Designing a minibinder for RNA polymerase sigma factor SigI

The target is RNA polymerase sigma factor SigI from Erysipelotrichaceae, possibly a single domain of it.

Target sequence: MKQMRVDNTIEKQVKAAKYNPLLADALIKQYKPFIATITSEVCKRHVVYGVDDELSFAMLGFYHAINSYESDKGTFLNYAARVMKHKVIDYLRSEKKHTLISLDESDEENQTLLDHIPSNTYRYTIPATTAIQAELIEFQQELQSFSLQLTDIAKQAPKQTRTLEACRQIIYVAIEKPSLIMQLKESKRLPIKDILQLINIDRKIIERHRSYIIALLIIYSNGYEFMREHLHKITKPKTKGVIS

Starting binder sequence: SRKEEILDIMIELFGNNEDIEEIIREFFDILIEQLEDDDVDELLDILRRIRDGDEEAIEEYRDFIERIASRSPGAGDILILFGNVVAEGIDAYQ

Predicted starting complex, target first:
């Protein structure tokens, strides 16, 4: 029997997978690209499943994050990224201790990087683009499921500030309605009728900017934390602004 | 052409697999539609200097993207998103 209501947020999937190894394994498989991206950031190189031990520690971190996640820890993907980074860094520190004994003896050309790679400045400066790249790849793949490309989004982006603010209001209202987000993702169509019940706005505005509204709803609802952070000026909820 | 060189440098700086290269190509198509001829020359100069390790060029890139985005409210959100992602990756290399 089909479920009539499916709440597919990653946080709900994590809650269902908590202390459930089969569901946790399914989540790990689904998020292997994300796990590899975070691991590659820490290692400052490309990593390959089945080859690089660091990925085993990252997967263990992701599994621990599933079992220890609570809503007061922020979004799940942010929390999991921190747990995985800690696991991989701890592994690399173990490897680094063995290497440092050798490097202290004779390594003028290596000393400038390894001796002064403070754990708080450059060990964490592997390209952030790797984590952002994984989100961008997932975002593009989901847009393709809606038969959309980035150029379609840009064509339908608001051309006036007033219309941009109207789209932002639509996004903020819709993101608080899980049933609307689920309907969007299942039908691959913007549920304009339901949106009009939530906000008093001209239907033509929603229709004209449909692909832009879809794109931002995907970013915000899928927990693309790195993309949301970089869209800060656009997607941040207004806390003190006058909405006119 | 200069536009081809811009794309090549952007892929060199930020592309590391086929999926990312495709995203960069789509972003490039959006960006180039917003540029005037003088903007193309400015962006190319900025990108060449970033590739050569000029840290001041990174801020010039951010300022450039913000200026282009302010001209184009319709595409400005997309330009800010991808412009900030590019700049964040460059900072991580420093």
């Amino acid at each position: 029997m089909k479920q009539m209501r499916v709440d597919n947020t990653i946080e709900k999937q994590v809650k269902a997978a908590k202390y459930n190894p089969l569901l946790a394994d399914a989540l790990i498989k689904q998020y292997k690209p994300f796990i590899a991206t975070i691991t590659s950031e820490v290692c400052k190189r490309h990593v390959v499943y089945g080859v690089d031990d660091e990925l085993s520690f990252a997967m263990l971190g992701f599994y621990h994050a599933i079992n220890s996640y609570e809503s007061d820890k922020g979004t799940f993907l942010n929390y999991a990224a921190r747990v995985m980074k800690h696991k991989v860094i701890d592994y690399l520190r173990s490897e680094k201790k063995h290497t440092l004994i050798s490097l202290d003896e004779s390594d003028e050309e290596n000393q400038t990087l390894l001796d002064h790679i403070p754990s708080n400045t450059y060990r964490y400066t592997i390209p952030a683009t790797t984590a952002i790249q994984a989100e961008l790849i997932e975002f593009q793949q989901e847009l393709q499921s809606f038969s959309l490309q980035l150029t379609d989004i840009a064509k339908q982006a608001p051309k006036q500030t007033r219309t941009l603010e109207a789209c932002r209001q639509i996004i903020y209202v819709a993101i608080e309605k899980p049933s609307l987000i689920m309907q969007l993702k299942e039908s691959k169509r913007l549920p304009i009728k339901d949106i009009l019940q939530l906000i008093n706005i001209d239907r033509k505005i929603i229709e004209r900017h449909r692909s832009y509204i879809i794109a931002l709803l995907i970013i915000y609802s899928n927990g693309y934390e790195f993309m949301r952070e970089h869209l800060h000026k656009i997607t941040k909820p207004k806390t003190k602004g006058v909405i006119s | 052409s200069r536009k081809e060189e811009i794309l090549d440098i952007m892929i060199e700086l930020f592309g590391n697999n086929e999926d990312i290269e495709e995203i960069i190509r789509e972003f490039f198509d959006i960006l180039i539609e917003q540029l005037e001829d003088d903007d193309v020359d400015e962006l190319l100069d900025i990108l060449r200097r970033i590739r050569d390790g000029d840290e001041e060029a990174i801020e010039e890139y951010r300022d450039f993207i913000e200026r282009i985005a302010s001209r184009s409210p319709g595409a400005g959100d997309i330009l800010i998103l991808f412009g900030n992602v590019v700049a964040e990756g460059i900072d991580a290399y420093q």

All structures and binding effects described here are computed, and none is measured.

In the starting binder, I30 rests against target L150, T151 and A154, D77 hydrogen-bonds to target Y212, and I80 grazes target H230. With I30W, D77Y and I80H, is the predicted complex more or less stable? Less stable. Y77 hydrogen-bonds to target R168 instead of Y212, and W30 loses target L150. The larger rings may fit poorly, though no single replacement can be blamed.

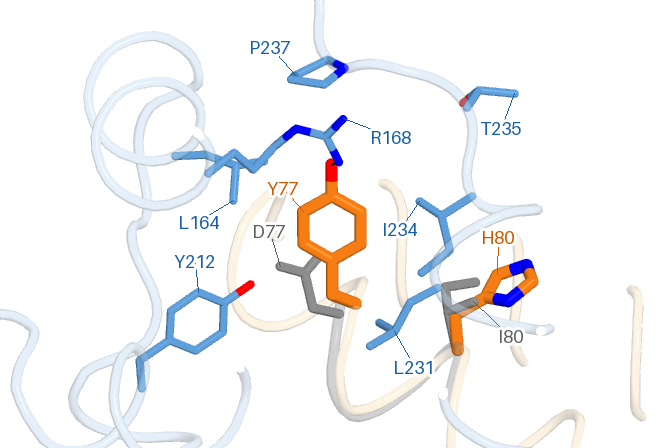
D77Y and I80H near target R168, Y212 and I234, with old side chains gray, new ones orange and target residues blue. Throughout, dashed lines are the polar contacts of just the one model drawn; the discussion ignores those that don't recur across predictions.

Binder G74, in helix 5, makes a backbone-to-backbone hydrogen bond with P158 in a target loop. Does G74D increase predicted binding, decrease it or leave it unchanged? It decreases it greatly, and no reliable bound arrangement emerges. Glycine lets backbones approach closely, so there is probably little room for a side chain.

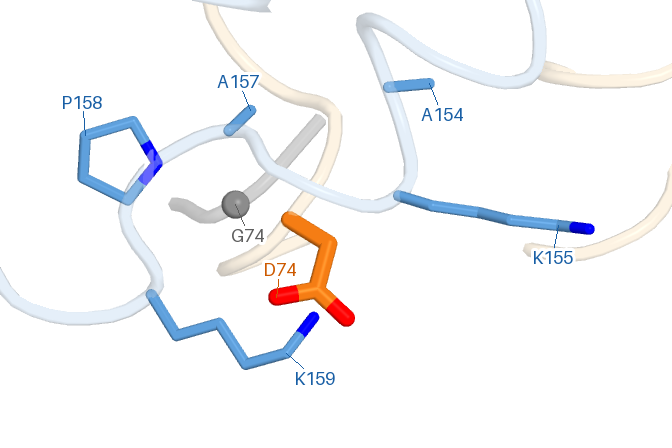
G74D laid onto the earlier design's pose, beside target A157, P158 and K159.

In a binder loop, N17 brushes target I137, D19 lies against it, and I20 touches both I137 and Q133. Do N17D, D19N and I20F tighten or loosen predicted binding? Seemingly neither. N19 and F20 keep the same partners, although binder F14 loses its backbone hydrogen bond to target Q133. The loop appears to tolerate some variation.

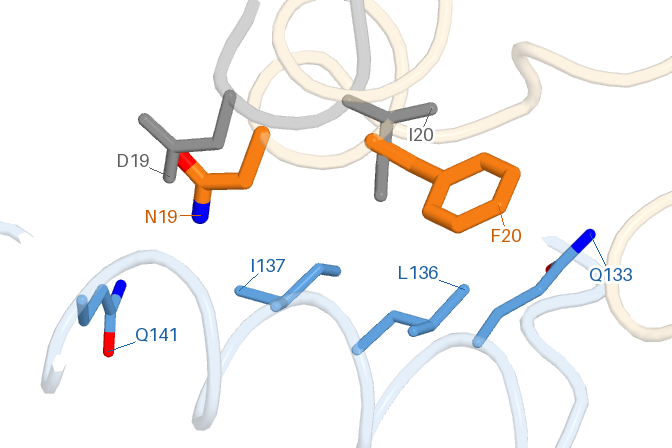
I20F and D19N near target Q133, L136 and I137.

Binder V85 sits against target I132, L136 and H230, while I30 meets the target's L150 patch and G74 its P158. How do I30L, G74N and V85A affect the computed thermodynamic favourability of binding? It goes down. Of their target partners, L30 retains only A154 and A85 only L136, while N74 touches K159 in place of the backbone bond. Thinner hydrophobic packing and the missing bond could both contribute.

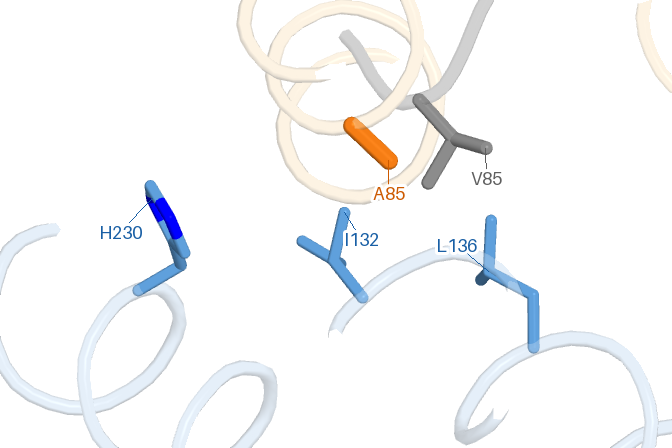
V85A facing target I132, L136 and H230.

Binder I23 lies against target L136, I137 and Q140, E26 hydrogen-bonds to the backbone of target L150, and Y93 touches target P127. Would I23H, E26V and Y93M make the modelled complex more or less stable? Much less stable, with no dependable placement of the binder. Valine cannot make the side-chain hydrogen bond, and histidine brings polarity to a largely hydrophobic patch, so either could be responsible.

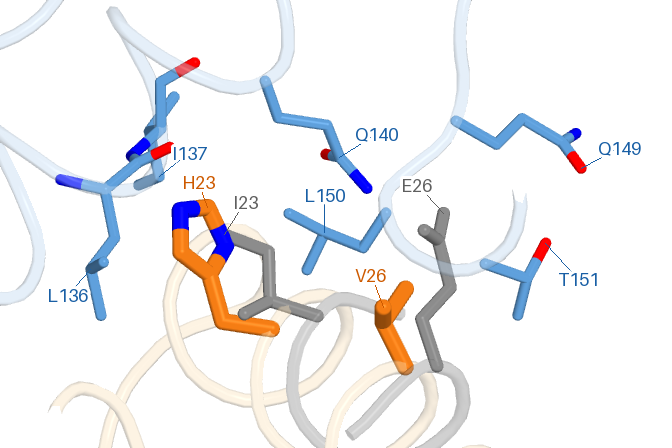
I23H and E26V laid onto the earlier design's pose, near target L136, Q140 and L150.

Binder N84 and E88 both contact target H230, and E22 just reaches target Q140 and Q144. Is predicted binding increased, decreased or unchanged by E22Y, N84P and E88R? Sharply decreased, leaving the bound arrangement uncertain. Proline lacks the backbone NH that a helix needs, so P84 may distort helix 5, though this step does not isolate it.

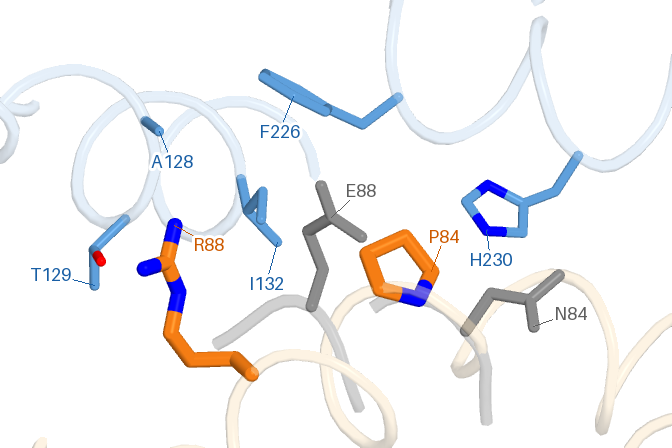
E88R and N84P near target I132, F226 and H230.

Binder D19 and I20 rest on target I137, and D77 bonds to target Y212 and touches I234. With D19F, I20Q and D77T, is modelled binding tightened or loosened? Loosened, by the look of it. Q20 hydrogen-bonds to target Q133 as binder N16 lets go of it, and T77 keeps the Y212 bond but leaves I234. The loss of charge at 77 may matter, given the nearby target R168.

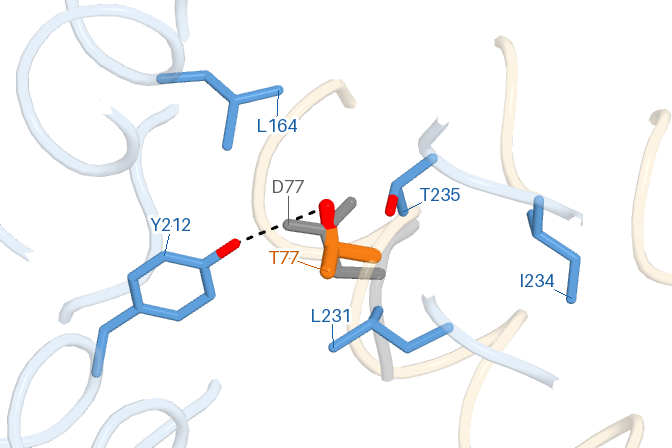
D77T among target L164, Y212 and I234.

Binder I80 has only a glancing contact with target H230. What does I80Q do to the computed favourability of binding? It goes down. Q80 still only skims H230, binder V85 and E88 lose contact with that histidine, and binder F14 loses its bond to target Q133. In this setting, glutamine seems to gain no polar partner to offset those losses.

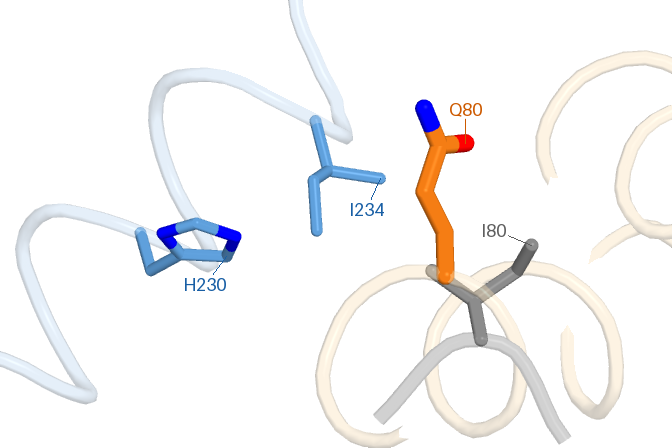
I80Q beside target H230 and I234.

Binder E88 leans on target H230. If E88K goes in, is the predicted complex more or less stable? Less stable. K88 forms a salt bridge with target E229 and touches I132 and F226, while binder V85 trades target I132 and H230 for F226 and M227. The shifted packing may cost more than the salt bridge returns.

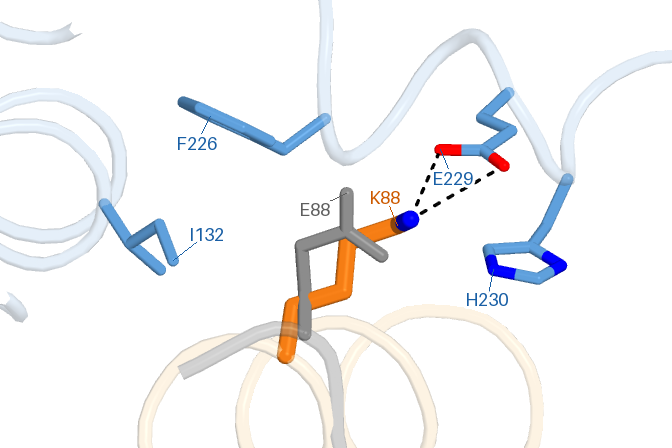
E88K near target F226, E229 and H230, with the old binder laid onto the new pose.

Binder I23, in helix 2, covers target L136, I137 and Q140. How would you classify the effect of I23A on predicted binding? Decreased. A23 hardly reaches L136 and Q140, and binder F14 and N16 lose their bonds to target Q133. A methyl group is probably too small to fill this space.

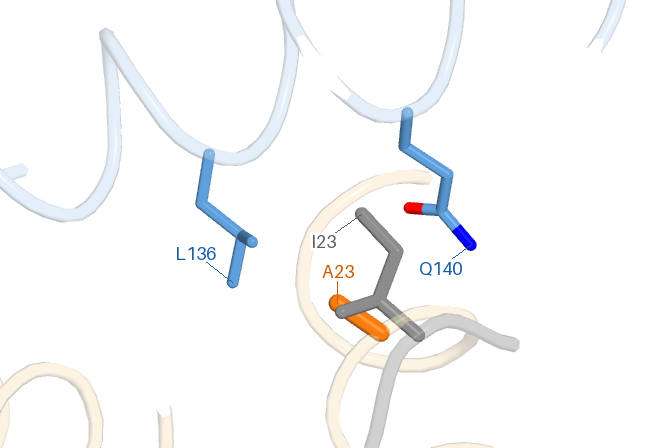
I23A near target L136 and Q140, with the old binder laid onto the new pose.

Binder E26 lies against target L150 and hydrogen-bonds to its backbone. Does E26Q tighten or loosen predicted binding? It appears to tighten it, and this design becomes the current lead. Q26 keeps the bond and adds contact with target T151. A neutral amide has similar reach and is likely easier to bury beside leucine than a charged carboxylate.

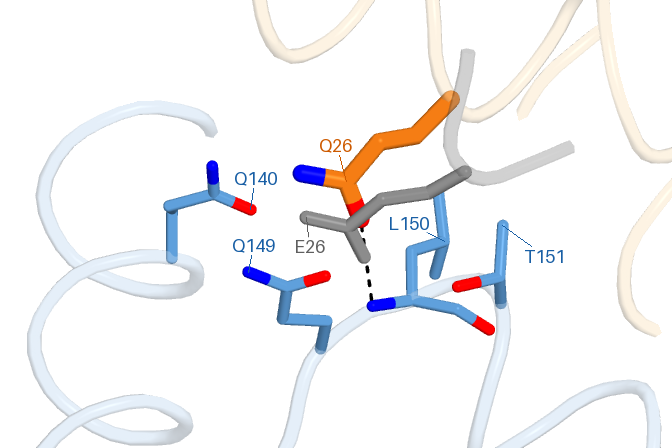
E26Q beside target Q149, L150 and T151.

In the current lead, binder I80 has no lasting target contact, L81 meets target M227 and L231, and G89 grazes target I132. How does the computed favourability of binding respond to I80Q, L81I and G89Q? It goes up, and all three join Q26 in the current lead. Q80 hydrogen-bonds to target H230, I81 meets I219 and M227, and Q89 lies against T129 and I132. Since I80Q alone hurt the starting design, any benefit from it probably depends on the other changes, and the credit cannot be divided.

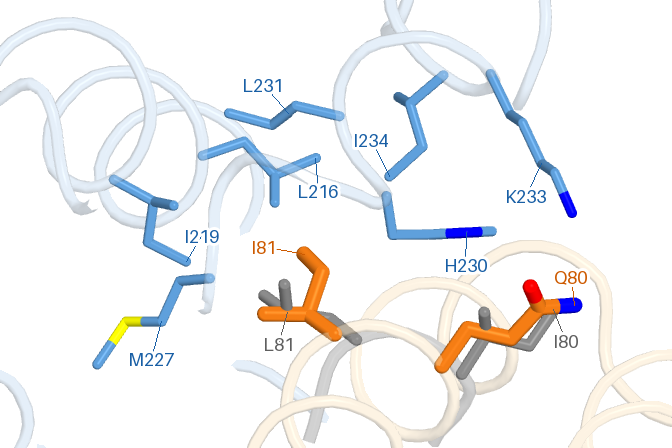
L81I and I80Q near target I219, M227 and H230.

Binder F14 touches target Q133 and L136, D19 contacts target I137 and Q140, and Y93 brushes target T129. Would F14M, D19R and Y93E leave the modelled complex more or less stable? About equally stable, so they are not kept. R19 hydrogen-bonds to target Q144 and binder E93 forms a salt bridge with target R93, but M14 retains only the backbone bond to Q133. Gains and losses may cancel.

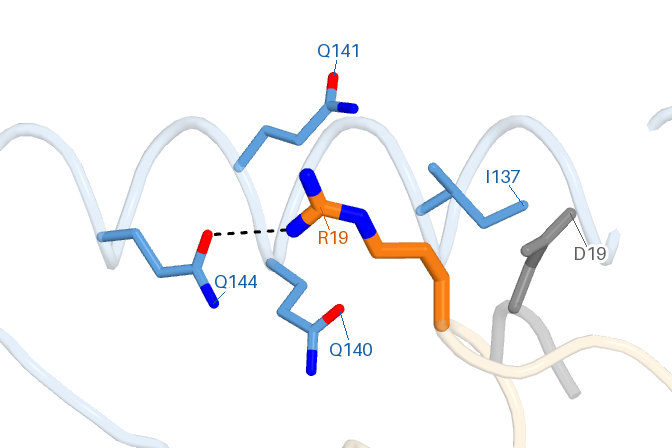
D19R near target I137, Q140 and Q144.

Binder E22 makes only light contact with target Q140. Is predicted binding increased, decreased or unchanged by E22D? Essentially unchanged, and the current lead stands. D22 has the same charge and the same faint contact, which suggests that this position is peripheral.

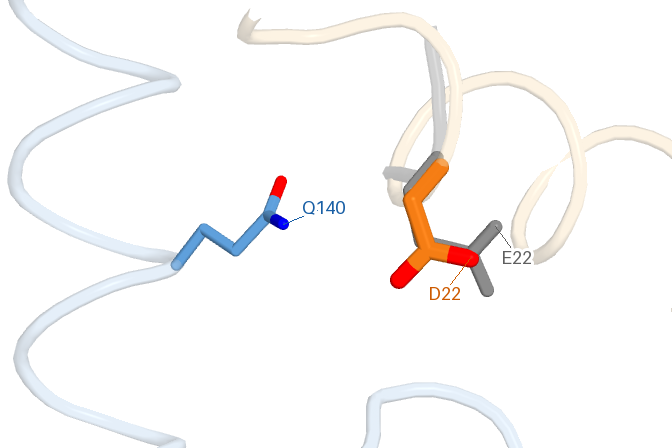
E22D beside target Q140.

Binder Q26 bonds to the backbone of target L150, D77 pairs with target R168 and Y212, and Q89 rests on target T129 and I132. With Q26H, D77P and Q89M, is modelled binding tightened or loosened? Greatly loosened, it seems. H26 keeps its neighbours but loses the bond, P77 gives up both the salt bridge and the hydrogen bond, and M89 shifts toward target Q133 and L136. The missing polar links are plausible causes, as is proline strain in helix 5.

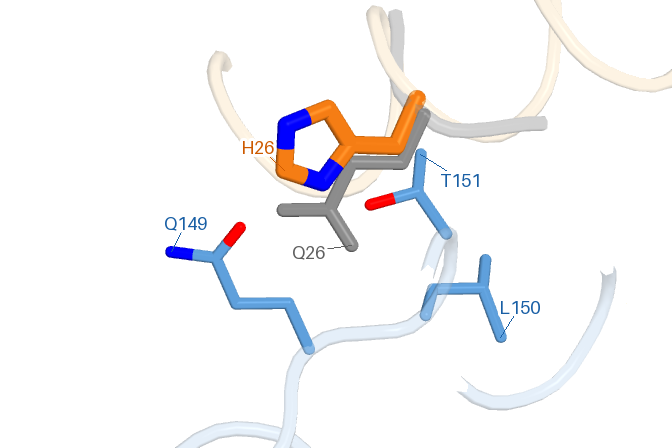
Q26H beside target Q149, L150 and T151.

Binder N17 hydrogen-bonds to target Q133, F27 skims target L150, and G74 bonds to the backbone of target P158. How do N17Y, F27M and G74V affect the computed favourability of binding? It falls steeply, and no convincing bound arrangement remains. V74 is a likely contributor, since every step that puts a side chain there fares worse, but the other replacements may share the blame.

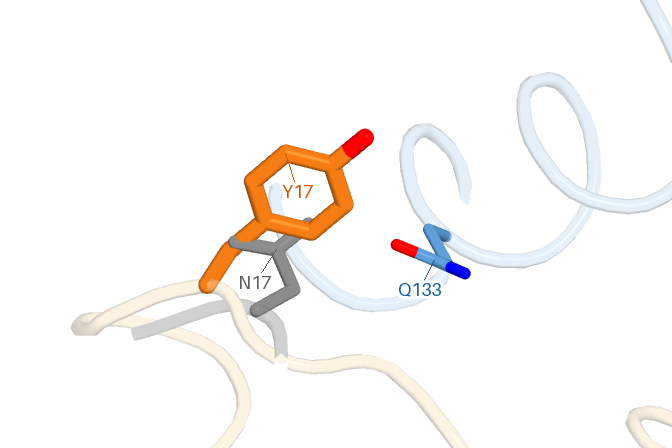
N17Y laid onto the earlier design's pose, near target Q133.

Binder F14 contacts target Q133 and L136, Q26 bonds to target L150, and E88 touches target F226 close to the like-charged E229. With F14L, Q26R and E88N, is the predicted complex more or less stable? Less stable. L14 has no persistent contact, R26 touches L150 without the bond, and N88 only grazes target I132. These losses probably outweigh any relief from charge repulsion.

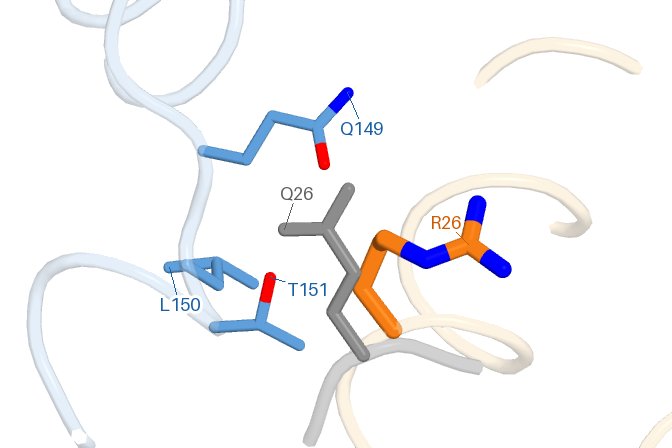
Q26R near target Q149, L150 and T151.

The best design overall carries E26Q, I80Q, L81I and G89Q. It is predicted to bind far better than the start, with a confidently modelled interface.

Final binder sequence: SRKEEILDIMIELFGNNEDIEEIIRQFFDILIEQLEDDDVDELLDILRRIRDGDEEAIEEYRDFIERIASRSPGAGDILQIFGNVVAEQIDAYQ

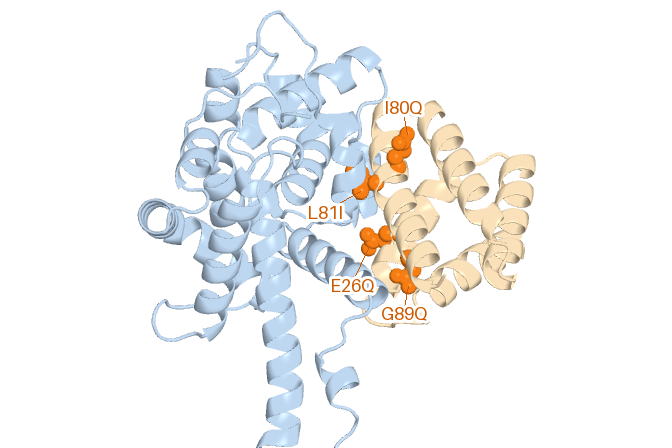
The whole final complex, with the target pale blue, the binder pale orange and side chains that differ from the start as orange spheres.

For this target, the predictions favor a hydrophobic core supplied by binder helices 2 and 5. Binder I23 fills the space by target F139 and Q140, I30 and I78 cover the L150 patch, and I81, F82 and V85 together meet L136, I219, F226 and M227. Binder F14 and I20 add contact around target Q133 and L136.

Around that core, the predictions favor glutamine at binder position 26 for the backbone of target L150, glycine at 74 for a close approach to P158, and aspartate at 77 for R168 and Y212. Glutamines at 80 and 89 suit target H230 and I132, though the evidence covers them only together with I81. Binder positions 19 and 22 look more forgiving.

The predictions argue against a side chain at binder position 74, shrinking I23 and, less directly, shrinking V85 or putting proline in helix 5. They also discourage trading established packing for a new salt bridge, as lysine at 88 does.